# Side-chain replacements in a minibinder against an Actinomycetes cupin domain

The target was a cupin domain from Actinomycetes.

Target sequence: MVSFLGRRSVGAVVVPPAEALDYRPAEWAGALVVVEHGTLEVECANGVGARFEAGAVLTFANVRPRRLLNPGAVPLVLSMVRPTPHRR

Starting binder sequence: NNFNFNLQSLIPKLSLEELEIFLKSVEPILAGLRAMREEYKERRRELRREGEDEEEEEEVEEEVEILRRIIKRLAEVADEIIERIRELQ

Predicted complex (target, then binder):
Amino acid sequence: MVSFLGRRSVGAVVVPPAEALDYRPAEWAGALVVVEHGTLEVECANGVGARFEAGAVLTFANVRPRRLLNPGAVPLVLSMVRPTPHRR
Amino acid sequence: NNFNFNLQSLIPKLSLEELEIFLKSVEPILAGLRAMREEYKERRRELRREGEDEEEEEEVEEEVEILRRIIKRLAEVADEIIERIRELQ
């Protein structure tokens, strides 16, 4: 699994088929996320989830996800941009 | 079930007033992303000119392309909002 590195505001994440990653607010809460390839399933702590196909543009501002899952048979590719933590 | 995850799926459900607010929210984000892409493109030029950090050059190259795709997708969302507003007027 390849994830967005360190302090970078822009990056991509690849989630292999049937795998997941834990939601980390520090990395995702301010982000604008695009599903580039595959299917994303967002699972919230209360068990409620939703699925999003390639082309979806997402924000997590009003929700508290627990996990970001790839329920499909192909790699899930997400791209993201989040507020820059540093000006200089 | 009514999560605000997917911006495009909300468009058919919003009133004209809500769509205008939504568009006003999206436009500054697009402007900021375009400005960010220009900053990254300038950083790319500096790294290419210096030629001393192949790893950072590759990372910035990838970041410029990712920004291009994100901007394209969000611009398409903004276009959908505008078209829906036109339909309701």

All structures and binding outcomes described here were computational estimates, and none was measured.

## 1. I66V

Binder Ile66, in helix 3, lay against target Val10 and Gly11 and was shortened to valine. The prediction for I66V was weaker binding, so the starting design remained the incumbent. No reliable bound arrangement emerged, perhaps because valine fell short of this target strand.

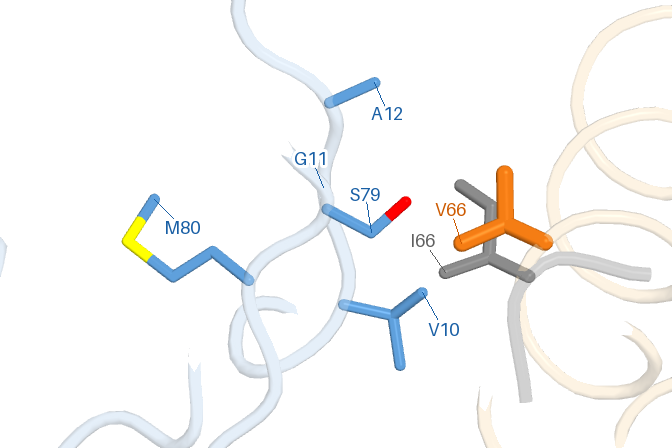
I66V near target Val10 and Gly11, with the old side chain gray, the new one orange and target residues blue. Dashes in these pictures mark polar contacts in a single prediction; the text follows the consensus of the predictions, so the two can differ.

## 2. R73M

Binder Arg73, in helix 3, touched target Val34 and hydrogen-bonded to the Gly55 backbone. The R73M variant was predicted to bind far less strongly than the incumbent. Its placement was uncertain, and methionine's inability to donate that hydrogen bond may have contributed.

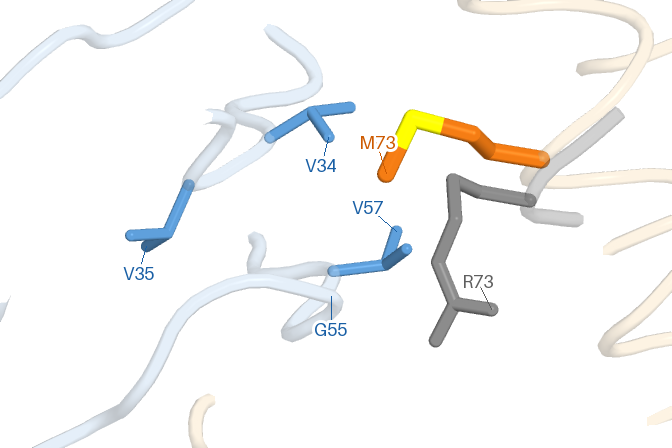
R73M beside target Val34, Gly55 and Val57.

## 3. L33V, I70T and V77I

Binder Leu33 met target Val81, binder Ile70 covered target Val34 and Ser79 through Val81, and binder Val77 met target Val57. Under L33V, I70T and V77I, predicted affinity fell sharply. No convincing complex was obtained. Polar threonine plausibly suited this hydrophobic surface poorly, although its effect was not isolated.

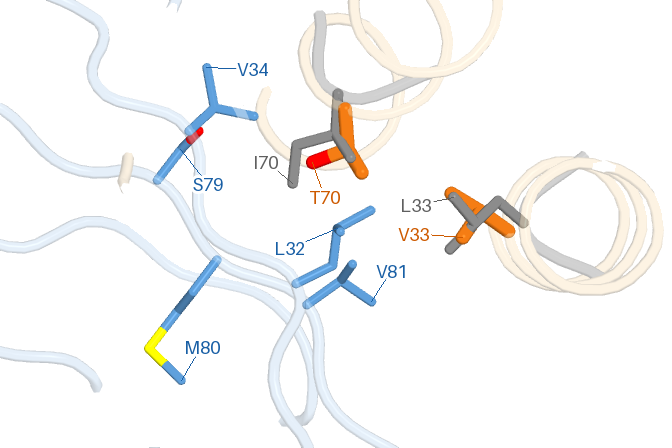
I70T and L33V, overlaid on the incumbent's pose, near target Val34 and Val81.

## 4. F3D

Phe3, in the binder's N-terminal loop, rested on target Cys44, Val48 and Val63. With F3D, predicted binding improved, and the variant became the incumbent. Aspartate made no persistent target contact, so the contacts did not explain the gain.

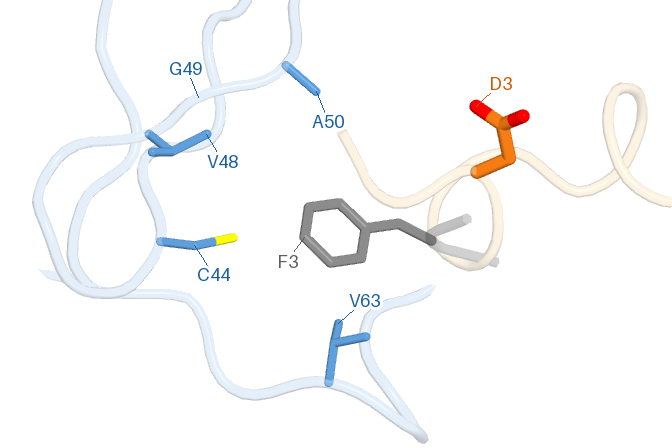
F3D beside target Cys44, Val48 and Val63.

## 5. Q8L, Y40R and L74F

Binder Gln8 grazed target Gly55 and Val57, binder Tyr40 rested on target Val10, and binder Leu74 just reached target Leu32. The binder bearing Q8L, Y40R and L74F was predicted to underperform the incumbent. Its Phe74 pressed against target Leu32, but Leu8 and Arg40 found no lasting partners. Binder Leu67 also lost target Val81, and binder Arg73 its hydrogen bond to target Gly55. These losses may jointly have caused the decline.

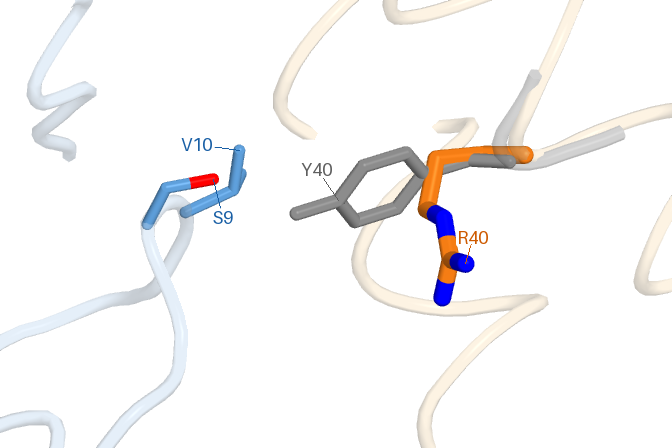
Y40R near target Ser9 and Val10.

## 6. F5W, I70L and V77I

Binder Phe5 nestled among target Val42, Cys44, Phe52, Phe60 and Val63, with a backbone hydrogen bond to Thr59. Binder Ile70 covered target Leu32 and Ser79 through Val81, while binder Val77 touched target Val57. The expectation for F5W, I70L and V77I was much weaker binding. No dependable pose resulted. Tryptophan may have overfilled its pocket, though either helix replacement could also have been responsible.

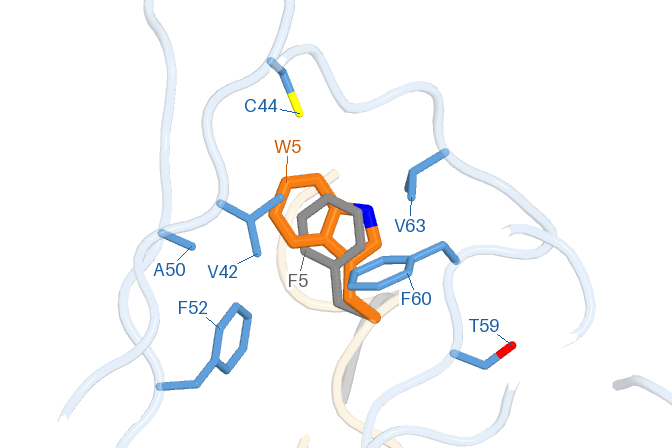
F5W among target Val42, Phe52, Phe60 and Val63.

## 7. N1I

The binder's first residue, Asn1, touched target Ala50. The N1I variant was computed to bind less strongly than the incumbent. Isoleucine kept that contact, and binder helix 2 gained others with target Phe4 and Arg8. However, binder Glu63 lost its salt bridge to target Arg8 and binder Leu67 left target Val81, suggesting an unfavorable shift across the interface.

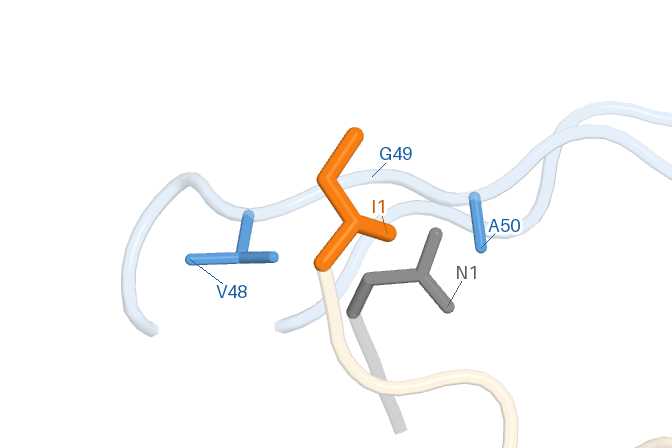
N1I beside target Val48, Gly49 and Ala50.

## 8. Y40L, E63D and R73N

Binder Tyr40 and Glu63 both touched target Val10, the latter also forming a salt bridge with target Arg8. Binder Arg73 engaged target Val34, Val57 and the Gly55 backbone. Under Y40L, E63D and R73N, modelled affinity dropped steeply. The binder could not be placed confidently. Every new side chain was shorter, making lost reach a plausible shared cause.

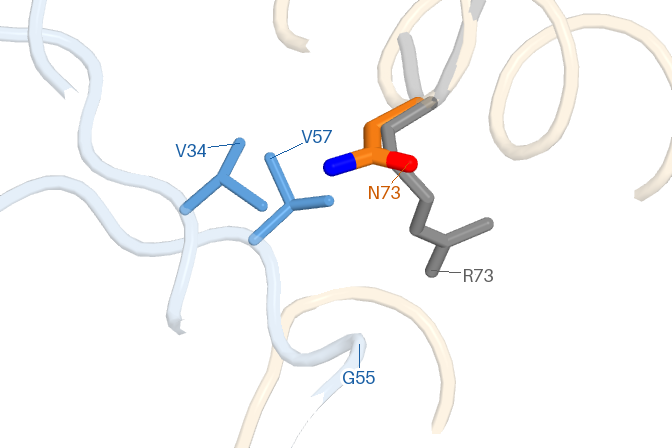
R73N, overlaid on the incumbent's pose, near target Val34, Gly55 and Val57.

## 9. I66L and R73Y

Binder Ile66 sat on target Val10 and Gly11, and binder Arg73 spanned target Val34, Gly55 and Val57. With I66L and R73Y, predicted binding weakened greatly. The bound geometry was unresolved. Altered branching at position 66, a rigid ring in place of flexible arginine, or both may have unseated helix 3.

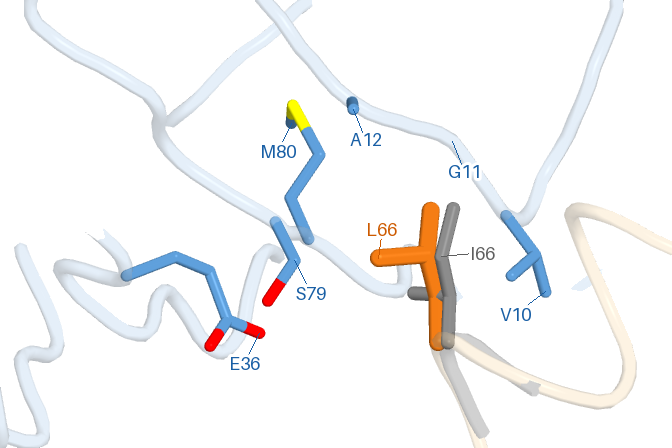
I66L, overlaid on the incumbent's pose, near target Val10 and Gly11.

## 10. N2P, F5M and I21E

Binder Asn2 and Ile21 had no stable target partners, whereas Phe5 occupied the hydrophobic pocket around target Phe52 and Phe60. The binder bearing N2P, F5M and I21E was predicted to outperform the incumbent by a wide margin and replaced it.

Its Pro2 lay on target Val48 and Ala50. Its Met5 retained target Val42, Phe52, Phe60, Val63 and the backbone bond to Thr59, though not Cys44, while binder Glu21 stayed clear of the target. Proline may have stiffened the loop while adding contact, and flexible methionine may have fitted the pocket more easily, but their contributions were not separated.

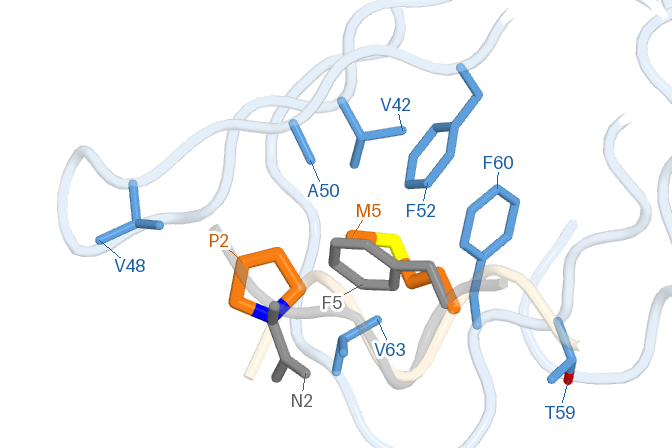
F5M and N2P among target Val48, Ala50, Phe52 and Phe60.

## 11. N6S and S9R

Binder Asn6 touched target Phe52 and Leu58, while binder Ser9, in helix 1, lacked a consistent contact. The prediction for N6S and S9R was stronger binding, and both were carried forward. Serine kept target Phe52, and arginine lay against that ring while hydrogen-bonding to the target Arg51 backbone. Binder Gln8 also gained contacts along target Gly55 through Val57, although binder Leu67 lost target Val81. The pair probably secured helix 1 more firmly.

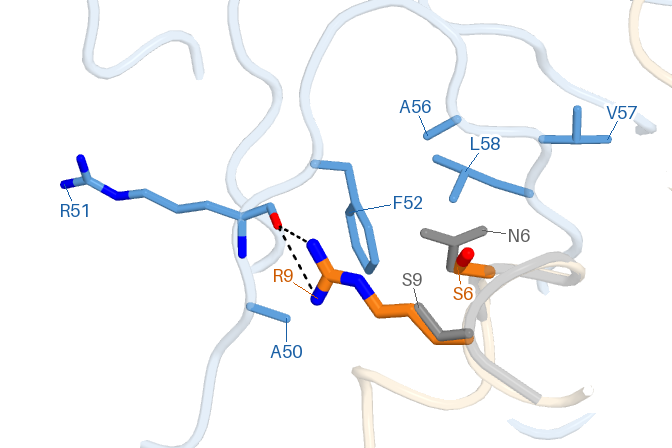
N6S and S9R near target Arg51, Phe52 and Leu58.

## 12. K24R

Binder Lys24, in helix 2, made no sustained target contact. The K24R variant was expected to bind about as strongly as the incumbent and was not retained. Arginine likewise found no partner, consistent with a conservative exchange outside the interface.

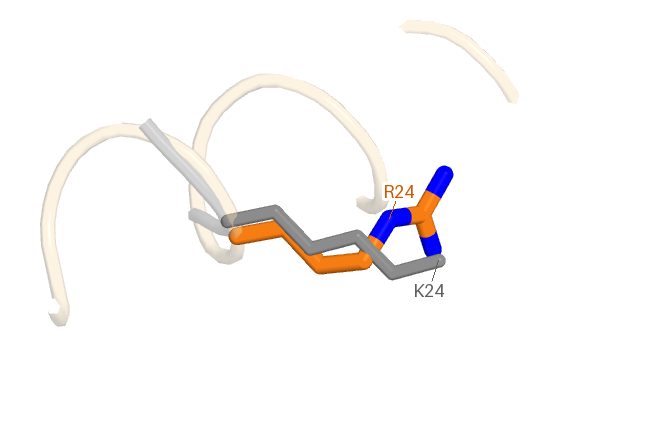
K24R, with no target residue near enough to draw.

## 13. E63R and L74K

Binder Glu63 lay against target Val10, and binder Leu74 brushed target Leu32 and Val57. Under E63R and L74K, predicted affinity declined severely. No trustworthy complex emerged. Repulsion from target Arg8 and a charged lysine beside hydrophobic residues were both possible causes.

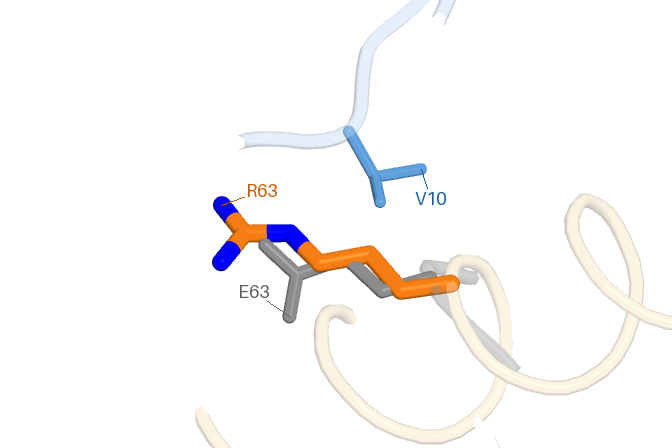
E63R, overlaid on the incumbent's pose, beside target Val10.

## 14. L74F

Binder Leu74, in light contact with target Leu32 and Val57, was next replaced alone. With L74F, modelled binding weakened. The ring met target Leu32 and binder helix 2 picked up target Met1 and Phe4, but binder Ile66 lost target Gly11. The added bulk may have displaced helix 3.

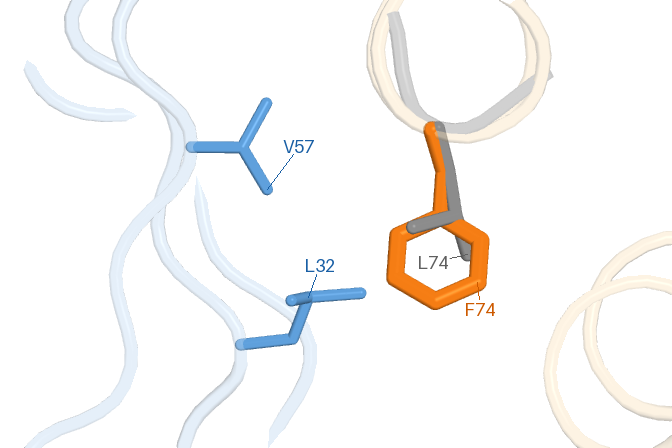
L74F beside target Leu32 and Val57.

## 15. L74W

The same binder leucine, skimming target Leu32 and Val57, became tryptophan. The binder bearing L74W was predicted to fall far below the incumbent. Tryptophan contacted both residues, while binder Pro2 lost target Gly49. That small loss hardly explained the decline, but the trend with ring size suggested limited room.

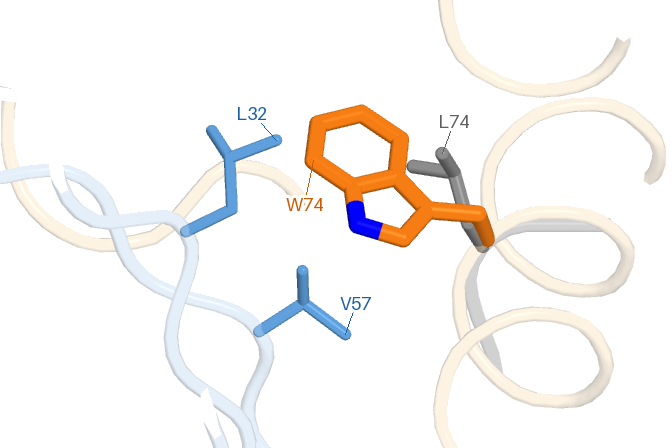
L74W beside target Leu32 and Val57.

## 16. I66Q, I70L and R73S

Along binder helix 3, Ile66 met target Val10 and Gly11, Ile70 met target Val34 and Ser79 through Val81, and Arg73 met target Val34 and Gly55. The expectation for I66Q, I70L and R73S was far weaker binding. No pose was well supported, probably because the helix face no longer matched the target strands, though no single replacement could be blamed.

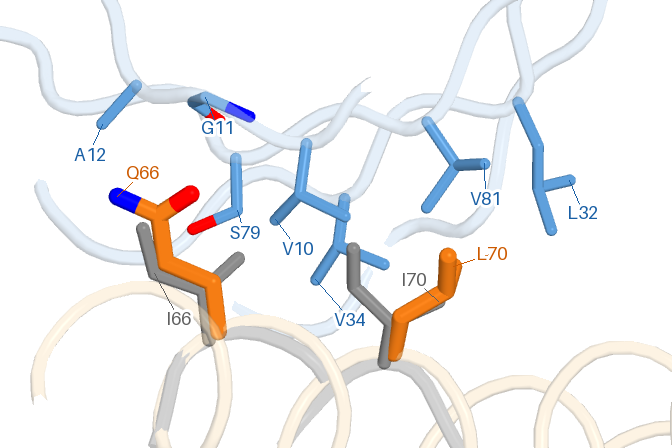
I70L and I66Q, overlaid on the incumbent's pose, near target Val10, Val34 and Val81.

## 17. E59R

Binder Glu59, in helix 3, had no steady partner in the incumbent. The E59R variant was predicted to bind more strongly and became the incumbent. The new arginine lay against target Arg8 despite their like charges. Binder Glu56 and Glu63 gained salt bridges to that residue, while binder Met36 lost contact with it. The bridges plausibly outweighed the repulsion.

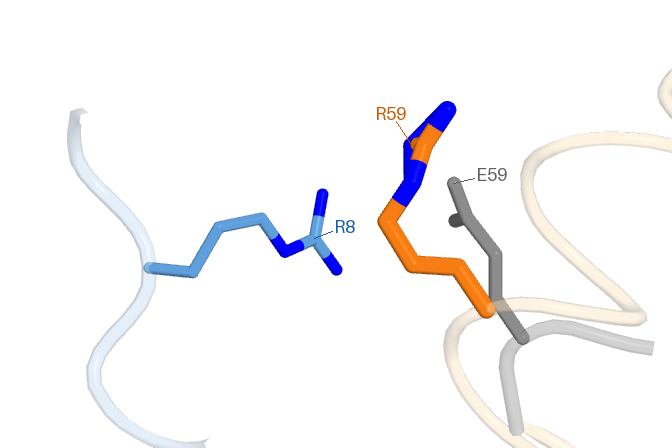
E59R beside target Arg8.

## 18. Q8W and R73Y

Binder Gln8 hydrogen-bonded to the backbone of target Gly55 and Val57 and touched Ala56, while binder Arg73 rested on target Val34. Under Q8W and R73Y, computed affinity fell steeply. The binding mode was uncertain. Lost glutamine hydrogen bonds or crowding by either ring could have been responsible.

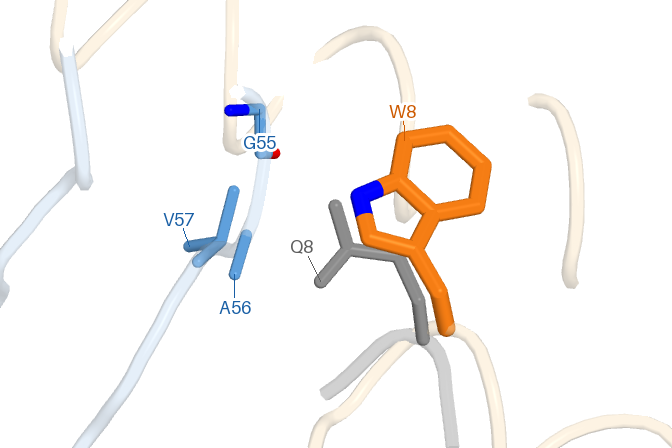
Q8W, overlaid on the incumbent's pose, near target Gly55, Ala56 and Val57.

## The final design and the target's preferences

The best design carried N2P, F3D, F5M, N6S, S9R, I21E and E59R. Its interface was confidently modelled, and it was predicted to bind far better than the starting design.

Final binder sequence: NPDNMSLQRLIPKLSLEELEEFLKSVEPILAGLRAMREEYKERRRELRREGEDEEEEERVEEEVEILRRIIKRLAEVADEIIERIRELQ

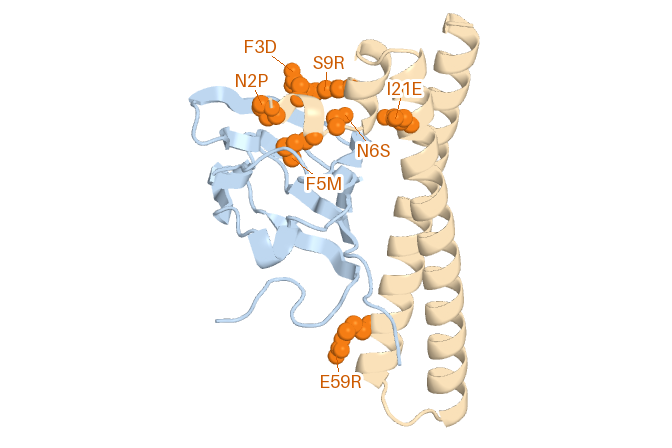
The final complex, with the target pale blue, the binder pale orange and side chains differing from the start as orange spheres.

At the binder's N-terminus, the predictions favored proline at position 2 against target Val48 through Ala50, and hydrophobic methionine at position 5 in the pocket around target Phe52 and Phe60. Binder residues 5 and 7 paired through their backbones with target Thr59 and Val57, while long hydrogen-bond donors at binder positions 8 and 9 reached the target backbone. Aspartate was preferred to phenylalanine at position 3.

On binder helix 3, the predictions favored keeping hydrophobic Ile66 and Ile70 against the target strands, long Arg73 over target Val34, and modestly sized Leu74. Target Arg8 was best accommodated by binder Glu56 and Glu63 flanking Arg59.

Single replacements argued against valine at binder position 66, methionine at 73, aromatic rings at 74 and isoleucine at 1. Combined replacements argued, less specifically, against tryptophan at 5 or 8, shortening or charge reversal at 63, and polar side chains at 66, 70 or 74.